Substitutions in a minibinder directed at the thioester hydrolase YbgC

The surface covered by the binder on YbgC, an acyl-CoA thioester hydrolase from Brevibacillus, comprises an exposed strand edge, a neighboring helix and nearby loops. The binder is a chain of 70 residues. All structures and binding effects described here are inferred by computation, and none has been measured.

Target sequence: MNPAFYHTYQLRVRYSETDQMQIVYHANYLTWFELGRTEYIREVAGISYKGVEEKGVLLPVTNATLSFHSPARYDDEIEIRTFIEHITPIRMNFGYEIYRVNDNKLLVSGKTEHVFTNPQIKPIRLPKVIPELYSCLQAEHEKYLG

Starting binder sequence: DEVEFERDGYFVVGRTSNEDYIALFYRVGDLYNVAILIRESENKATLKPKPFVKTEEDAEKEAREVLRAQ

Co-folded model of the target and the binder:
Amino acid sequence: MNPAFYHTYQLRVRYSETDQMQIVYHANYLTWFELGRTEYIREVAGISYKGVEEKGVLLPVTNATLSFHSPARYDDEIEIRTFIEHITPIRMNFGYEIYRVNDNKLLVSGKTEHVFTNPQIKPIRLPKVIPELYSCLQAEHEKYLG
Amino acid sequence: DEVEFERDGYFVVGRTSNEDYIALFYRVGDLYNVAILIRESENKATLKPKPFVKTEEDAEKEAREVLRAQ
């Protein structure tokens, strides 16, 4: 496995994230995807998502898909693996794989699609607003391709 | 109409016992996006965004209407 291919974030499933049968709610995986991409940007570019917003750029989700392979359950320790599938000056797509740490079993995979916007939700070109962020993300995406 | 909305991290979600359709909303800058998570098959779901609204109150109202329409 190539460590530069993806970035990781680990957590333990809390009771509040599960239904009465201790199975993680499907919508909760979207929250874990958000954690994954937020930490991805922090690690790759040294800026928080809040910092990106303070520089005038938002990253609204325009589409997302989830594939459920096996359920996550209360008290599982999971690893969120996040990577950039595609990036252009105006759009970015993240991919995600969620594994149970104990047995390294793939539980859920998915993707989110984003557009770079200003605070009024109008599309912008990221290299023109935060060029150093775009350069970092583009360079990390090239590692995914190799 | 009996759906309760609860915060689940970044998202505020309306859950029923049937998870085929889950309405949710979340803040994007000073606006709110509303979306519906649709179970496409036994092992796949897709999120469909709706137009942005200005307030959290409007977002919850829109999310409830989107869920009811299913």
């Amino acid at each position: 496995m190539n460590p530069a291919f993806y970035h990781t974030y680990q957590l333990r499933v809390r009771y509040s994230e599960t239904d009465q049968m201790q199975i993680v709610y499907h919508a909760n995986y979207l929250t874990w995807f958000e954690l994954g991409r937020t930490e991805y940007i922090r690690e790759v570019a040294g800026i928080s998502y809040k910092g990106v917003e303070e520089k005038g750029v938002l990253l609204p989700v325009t589409n997302a898909t989830l594939s459920f392979h096996s359920p996550a359950r209360y008290d599982d320790e999971i690893e969120i693996r996040t990577f950039i599938e595609h990036i252009t000056p105006i759009r970015m797509n993240f991919g995600y794989e969620i594994y149970r740490v104990n047995d390294n079993k793939l539980l859920v995979s998915g993707k989110t699609e984003h557009v770079f916007t200003n605070p009024q939700i109008k599309p912008i070109r990221l290299p023109k607003v935060i060029p150093e962020l775009y350069s970092c993300l583009q360079a990390e995406h090239e590692k995914y391709l190799g | 109409d009996e759906v309760e909305f609860e915060r689940d991290g970044y998202f505020v979600v309306g859950r029923t016992s049937n998870e085929d359709y889950i309405a949710l909303f979340y803040r994007v800058g000073d606006l709110y996006n509303v979306a519906i998570l649709i179970r496409e098959s036994e092992n796949k779901a897709t999120l469909k965004p709706k137009p942005f609204v200005k307030t959290e109150e409007d977002a919850e109202k829109e999310a409830r209407e989107v869920l009811r329409a299913q």

In the starting model, the binder's fifth strand and the loop before it pair with the target strand through backbone hydrogen bonds, joining binder N43, A45 and L47 to target F68, L66 and A64, respectively. Binder F11, I22 and L37 rest on the target helix around A27, L30 and T31, while binder V28, L31 and F52 cover the target's loop residues L58, P60 and I121. Each trial alters the binder and is compared with the current lead, initially this starting design.

The first trial, Y26M+N33I, replaces two binder residues that only graze target V61. The pair makes no appreciable difference in silico and is not kept. Binder M26 finds no stable partner and I33 remains at the fringe of target V61, so these nonpolar side chains seem to bury little additional surface.

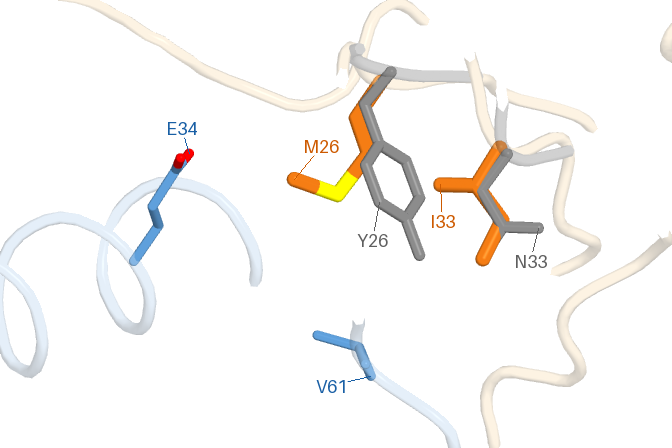
Y26M+N33I near target E34 and V61, with old side chains in gray, new ones in orange and target residues in blue. Each close-up shows one of several predicted models, with close polar atoms joined by dashes; the discussion ignores those that don't recur across predictions.

Trial 2 makes the single substitution Y10H in a binder loop, where the tyrosine lies against target E34. The change is computed to be favorable, and this design becomes the current lead. The histidine touches both target T31 and E34, and binder D8 gains a salt bridge to target R14, although binder F11 loses its hold on the helix. A smaller polar ring may fit better beside the threonine and glutamate.

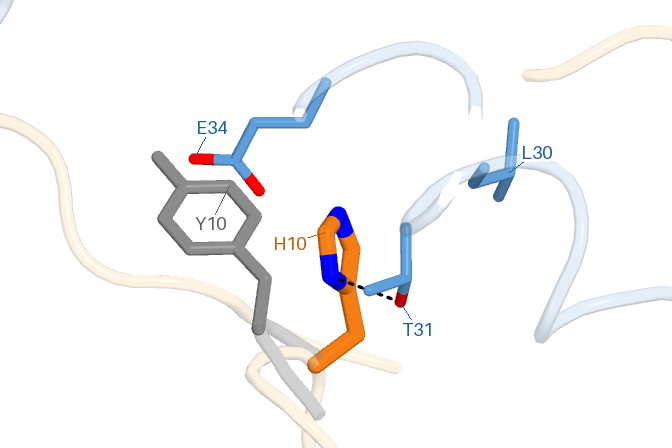
Y10H with target L30, T31 and E34, the old binder overlaid on the new pose.

In trial 3, K44Y+T46I alters the binder's pairing strand, where K44 brushes target L66, S67 and F68, and T46 brushes target N63, A64 and T65. The variant underperforms severely in silico and is discarded. No reliable bound arrangement emerges, and the light original contacts do not explain so large a loss.

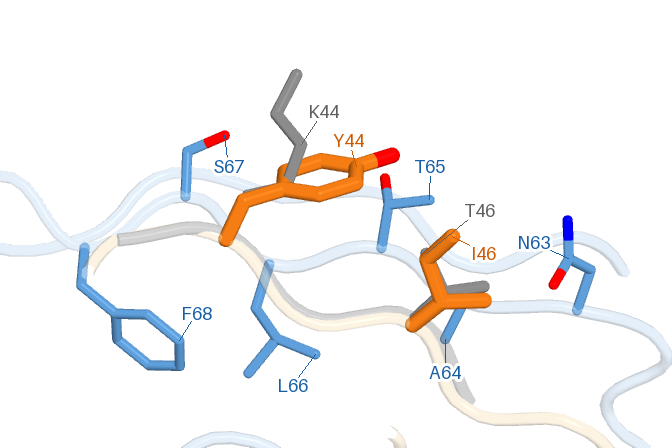
K44Y+T46I beside the target strand from N63 to F68.

Trial 4 combines D8L+P49L. Binder D8 forms a salt bridge with target R14 but also lies near the like charge of target E17, and binder P49 rests on target T62. The combination is expected to hurt binding greatly and is rejected. Binder L8 settles on target A27 and N28, and L49 on target V61 and T62, but the whole binder shifts and its L47 leaves target L30. Replacing the compact, rigid proline may disturb the seating of the strand, though this trial cannot separate the two substitutions.

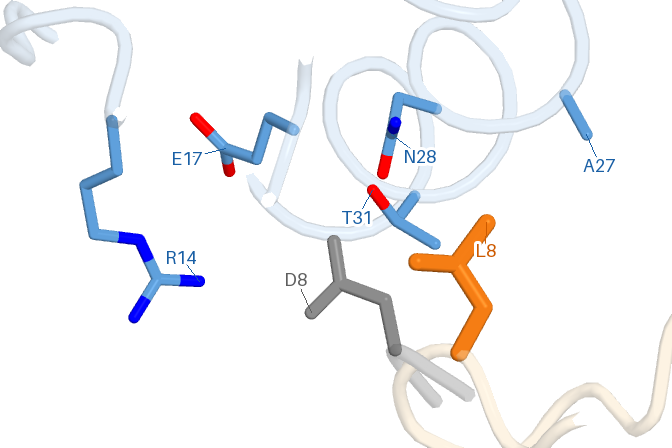
D8L among target R14, E17, A27, N28 and T31.

Trial 5, D8L+H10Y, replaces the same aspartate near target R14 and E17, together with the binder histidine that contacts target T31 and E34. The computed result is level with the current lead, which stays. Binder L8 now lies on target E34 and L35, while Y10 meets target L30 and makes a backbone hydrogen bond with target T31. This variant is simply the starting design plus D8L, so matching an improved design suggests that the leucine has some value of its own.

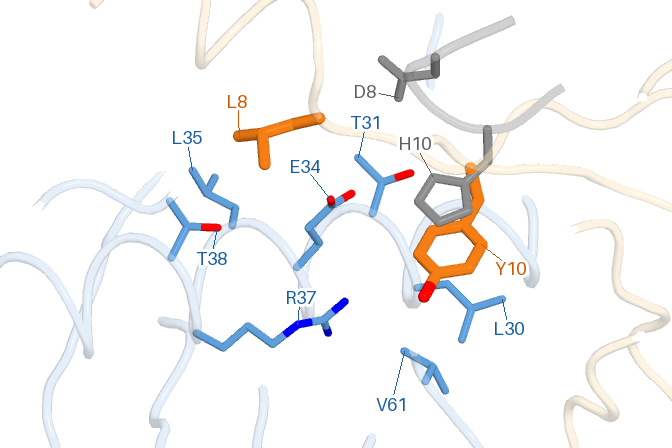
H10Y+D8L with target residues including L30, T31, E34 and L35.

G29E+F52Y, in trial 6, changes a binder loop glycine that skims target E53 and L58, and the binder phenylalanine that covers target P60 and I121. It is computed to be strongly unfavorable and is dropped. The model yields no dependable placement for the binder. A new carboxylate near target E53 could be repelled, and a hydroxyl could be costly on a nonpolar patch, but neither explanation is tested alone.

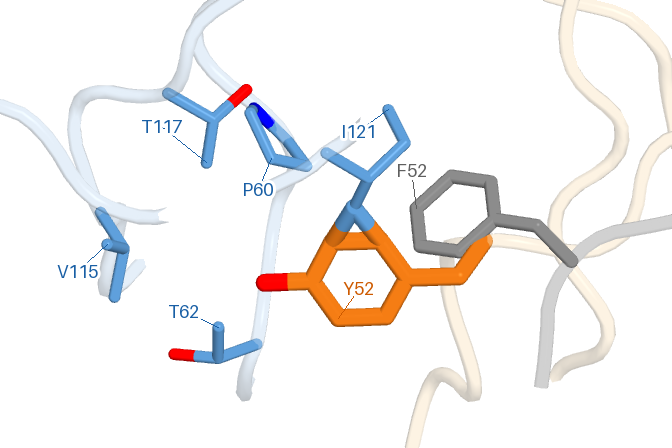
F52Y with target P60, T62, V115, T117 and I121.

Trial 7 introduces D8L+Y26K, replacing the binder aspartate near target R14 and E17 and the binder tyrosine at the margin of target V61. This design outperforms the current lead in silico and succeeds it, with H10 retained. Binder L8 lies across target A27, N28 and T31, and binder K26 forms a salt bridge with target E34, despite the positive charge of target R37 nearby. Binder F11 returns to target L30 and T31, and binder R15 to target Y25. Fuller coverage of the helix and the new charge pair may both contribute.

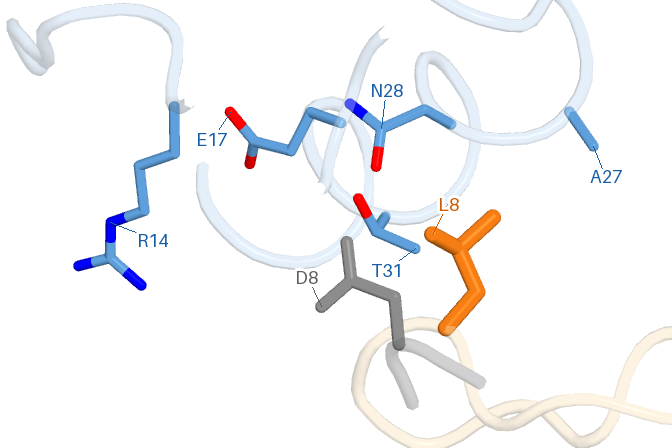
D8L in relation to target R14, E17, A27, N28 and T31.

In trial 8, E42Y+N43Y modifies a binder loop in which E42 lightly touches target F68 and N43 bonds to it backbone to backbone. The pair is expected to hurt and is set aside. The backbone bond survives, but neither tyrosine packs substantially on target F68. The rings appear to add bulk without being buried, although the contacts give no clear cause for the decline.

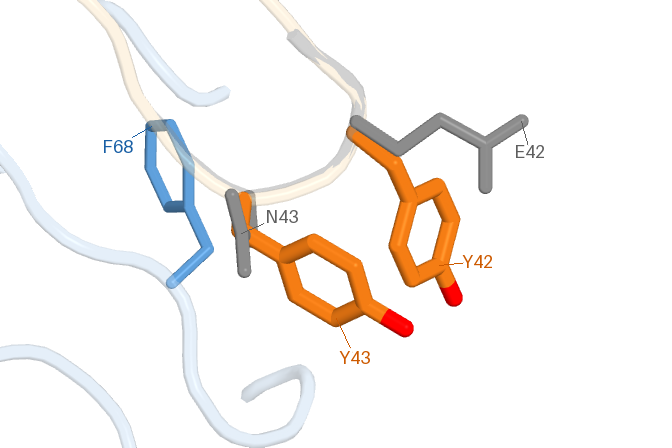
E42Y+N43Y beside target F68.

Trial 9 applies T46V+P49N to binder strand residues resting on target T65 and T62, respectively. The variant falls far short of the current lead in silico and is abandoned, with no trustworthy complex predicted. Both T46 and P49 have now been replaced in different unsuccessful pairs. The threonine hydroxyl may suit the polar face of the target strand, and the proline may set the local backbone shape, but their effects remain entangled.

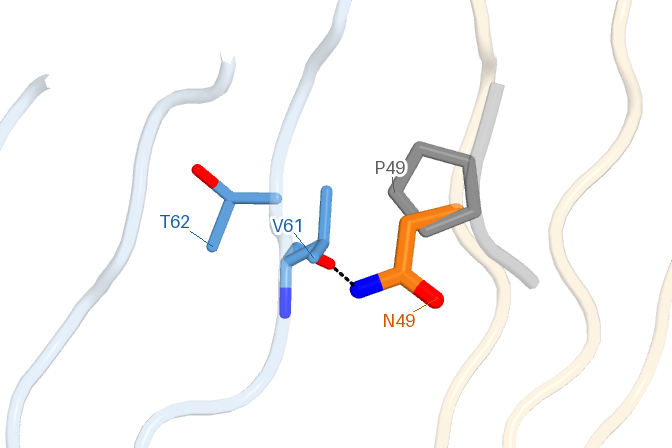
P49N next to target V61 and T62.

Trial 10, L31E+F52L, concerns binder L31, which sits on target I121, and binder F52, which spans target P60 and I121. These substitutions are expected to hurt considerably, and neither is kept. Binder E31 scarcely reaches target I121, while L52 holds that residue but loses target P60. A charged group and a smaller side chain probably leave this hydrophobic patch poorly covered.

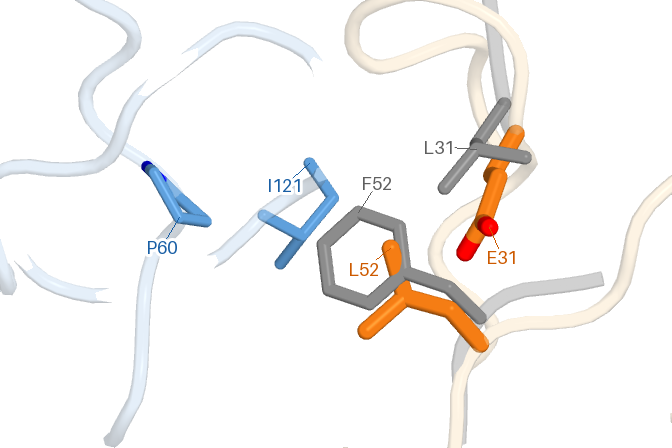
F52L+L31E at target P60 and I121.

Trial 11 tests L8D+A45W. Binder L8 covers target A27, N28 and T31, and binder A45 touches target F68 while pairing with the backbone of target L66. The computed effect is highly unfavorable, so the current lead stands. The tryptophan keeps these contacts and adds target I23 and H26, but binder D8 moves to target M21 and binder F11 slips off target L30 and T31. The large ring may push the binder out of place, compounding the loss of the leucine.

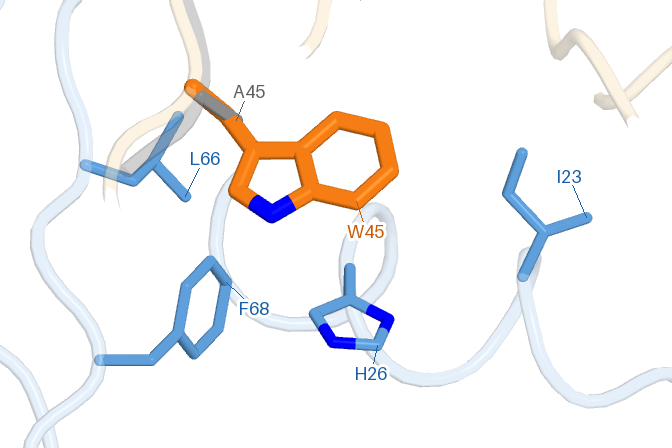
A45W among target I23, H26, L66 and F68.

In trial 12, I22L+K26F replaces the binder isoleucine on target A27 and the binder lysine paired with target E34. Predicted binding is essentially unchanged, and the pair is not adopted. Binder L22 makes only glancing contact with target A27 and F26 has no lasting partner, while binder L47 regains target L30. The salt bridge therefore seems dispensable, perhaps because repulsion from target R37 offsets part of its benefit.

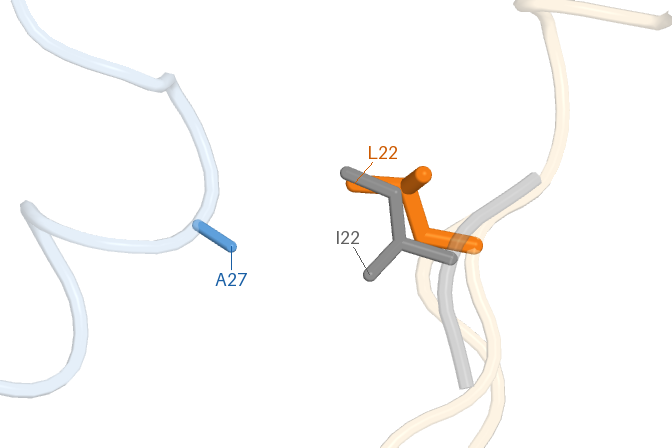
I22L beside target A27.

Trial 13 makes H10F+L47I. In the current lead, binder H10 only brushes target E34, and binder L47 contacts target A64 through both side chain and backbone. The variant underperforms by a wide margin in silico and is rejected. Binder F10 reaches target L30 and T31, and I47 adds target L30 and L66, but binder L8 loses target A27 and N28, and binder F11 loses target L30. The new side chains may be displacing established helix contacts rather than supplementing them.

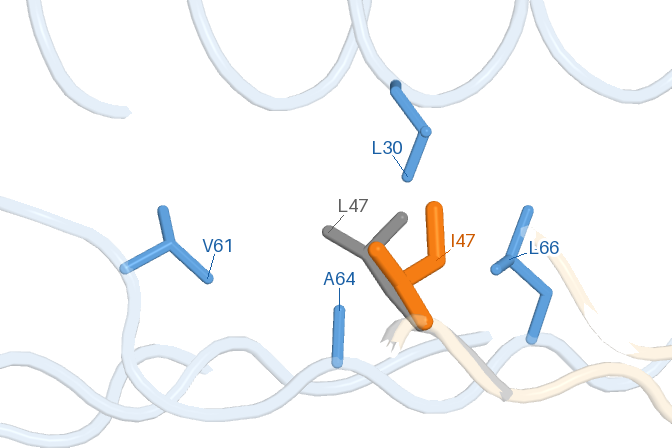
L47I with target L30, V61, A64 and L66.

K26Y+F52W follows in trial 14, changing the binder lysine that pairs with target E34 and the binder phenylalanine over target P60 and I121. It is computed to be unfavorable and goes no further. Binder Y26 merely grazes target V61, and W52 covers the same residues as its predecessor. Since losing the lysine was tolerated in trial 12, a poor fit of the larger ring is plausible, though not isolated.

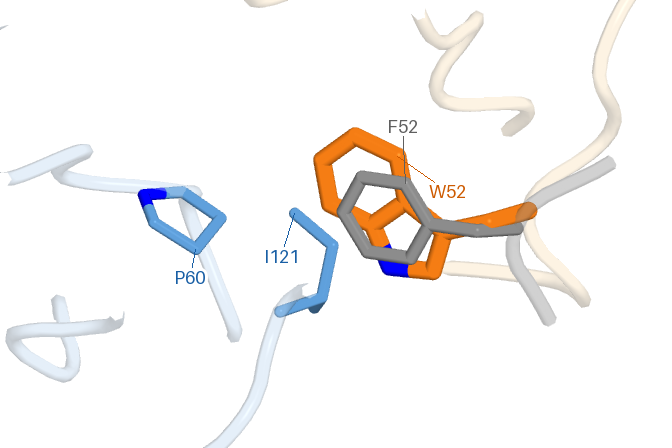
F52W over target P60 and I121.

Trial 15 brings N33Q+P51L, where binder N33 is in marginal contact with target V61 and binder P51 has no consistent partner. The pair is expected to help, and both substitutions enter the current lead. Binder Q33 hydrogen bonds to the backbone of target V61, and binder H10 now packs against and hydrogen bonds to target E34. Glutamine's extra methylene may supply the reach that asparagine lacks. Binder L51 makes no persistent target contact, but it could contribute through the binder's own fold.

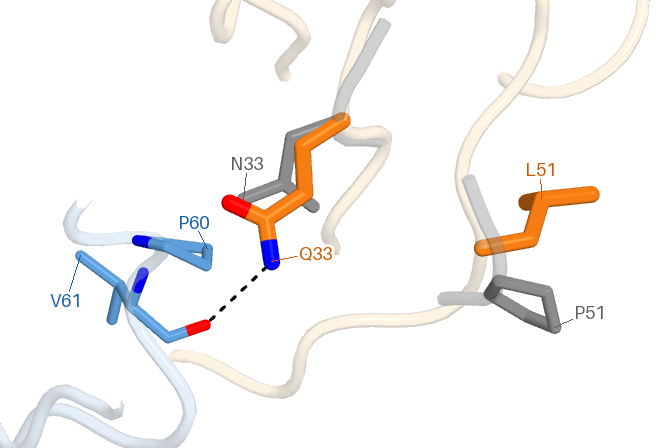
N33Q+P51L near target P60 and V61.

Trial 16 is N43D, at the binder loop residue whose backbone bonds to that of target F68. Its computed effect is neutral, and asparagine is retained. The aspartate makes the same bond, as expected when the interaction uses the main chain and the side chain keeps its size.

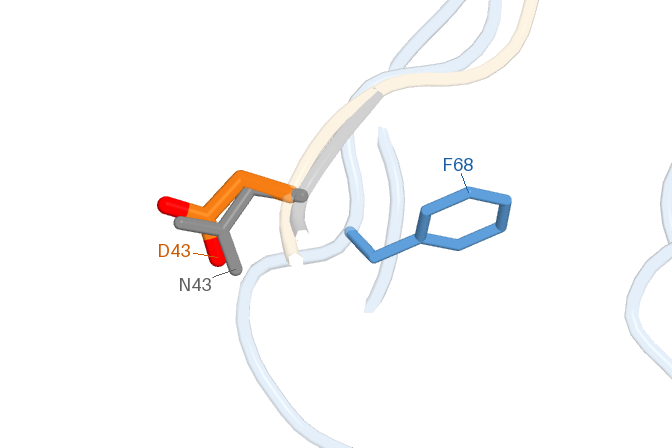
N43D adjacent to target F68.

In trial 17, F11Y+Q33K replaces the binder phenylalanine on target L30 and T31 and the binder glutamine bonded to the backbone of target V61. The design underperforms heavily in silico and is not retained. Binder K33 preserves the hydrogen bond, but Y11 moves to target A27, binder L8 loses target A27 and N28, and binder H10 loses its bond to target E34. The added hydroxyl may be hard to accommodate against the helix, although the lysine cannot be excluded as a cause.

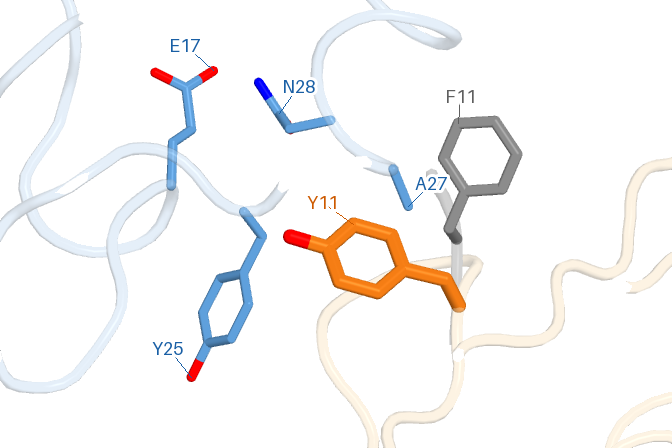
F11Y with target E17, Y25, A27 and N28, the old binder overlaid on the new pose.

The best design overall is that of trial 15, which carries D8L+Y10H+Y26K+N33Q+P51L. It far outperforms the starting design in silico, and its interface is predicted with confidence.

Final binder sequence: DEVEFERLGHFVVGRTSNEDYIALFKRVGDLYQVAILIRESENKATLKPKLFVKTEEDAEKEAREVLRAQ

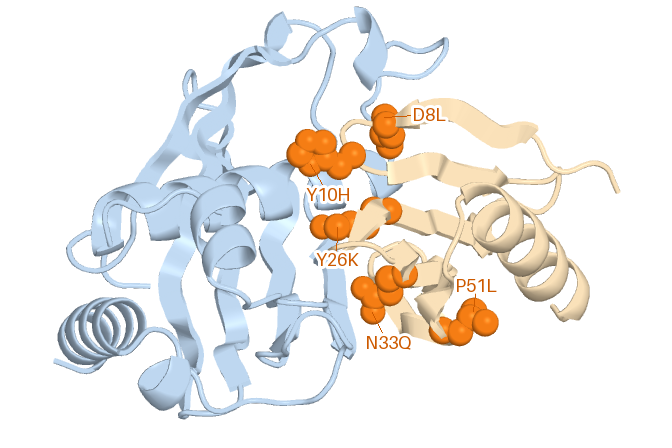
The final complex, with the target in pale blue, the binder in pale orange and side chains that differ from the start as orange spheres.

Taken together, the predictions favor a binder that pairs its backbone with target A64, L66 and F68 and places well-fitted nonpolar side chains on either side of that seam. Binder L8, F11 and L37 cover the target helix from A27 to T31, while binder V28, L31 and F52 cover target L58, P60 and I121. Along the pairing strand, the favored designs keep a small alanine at binder position 45, threonine at 46, leucine at 47 and proline at 49. Polar side chains appear useful where they reach a partner, as binder H10 does at target E34 and binder Q33 at the backbone of target V61. Binder K26 also pairs with target E34 but seems replaceable.

The predictions discourage extra bulk in the pairing strand and its preceding loop, charge at binder position 31, and departures from phenylalanine at binder positions 11 and 52. These cautions rest on paired substitutions, so they apply more firmly to the combinations than to any single residue. A new contact is most promising on this target when it leaves the existing coverage of the helix and loops largely in place.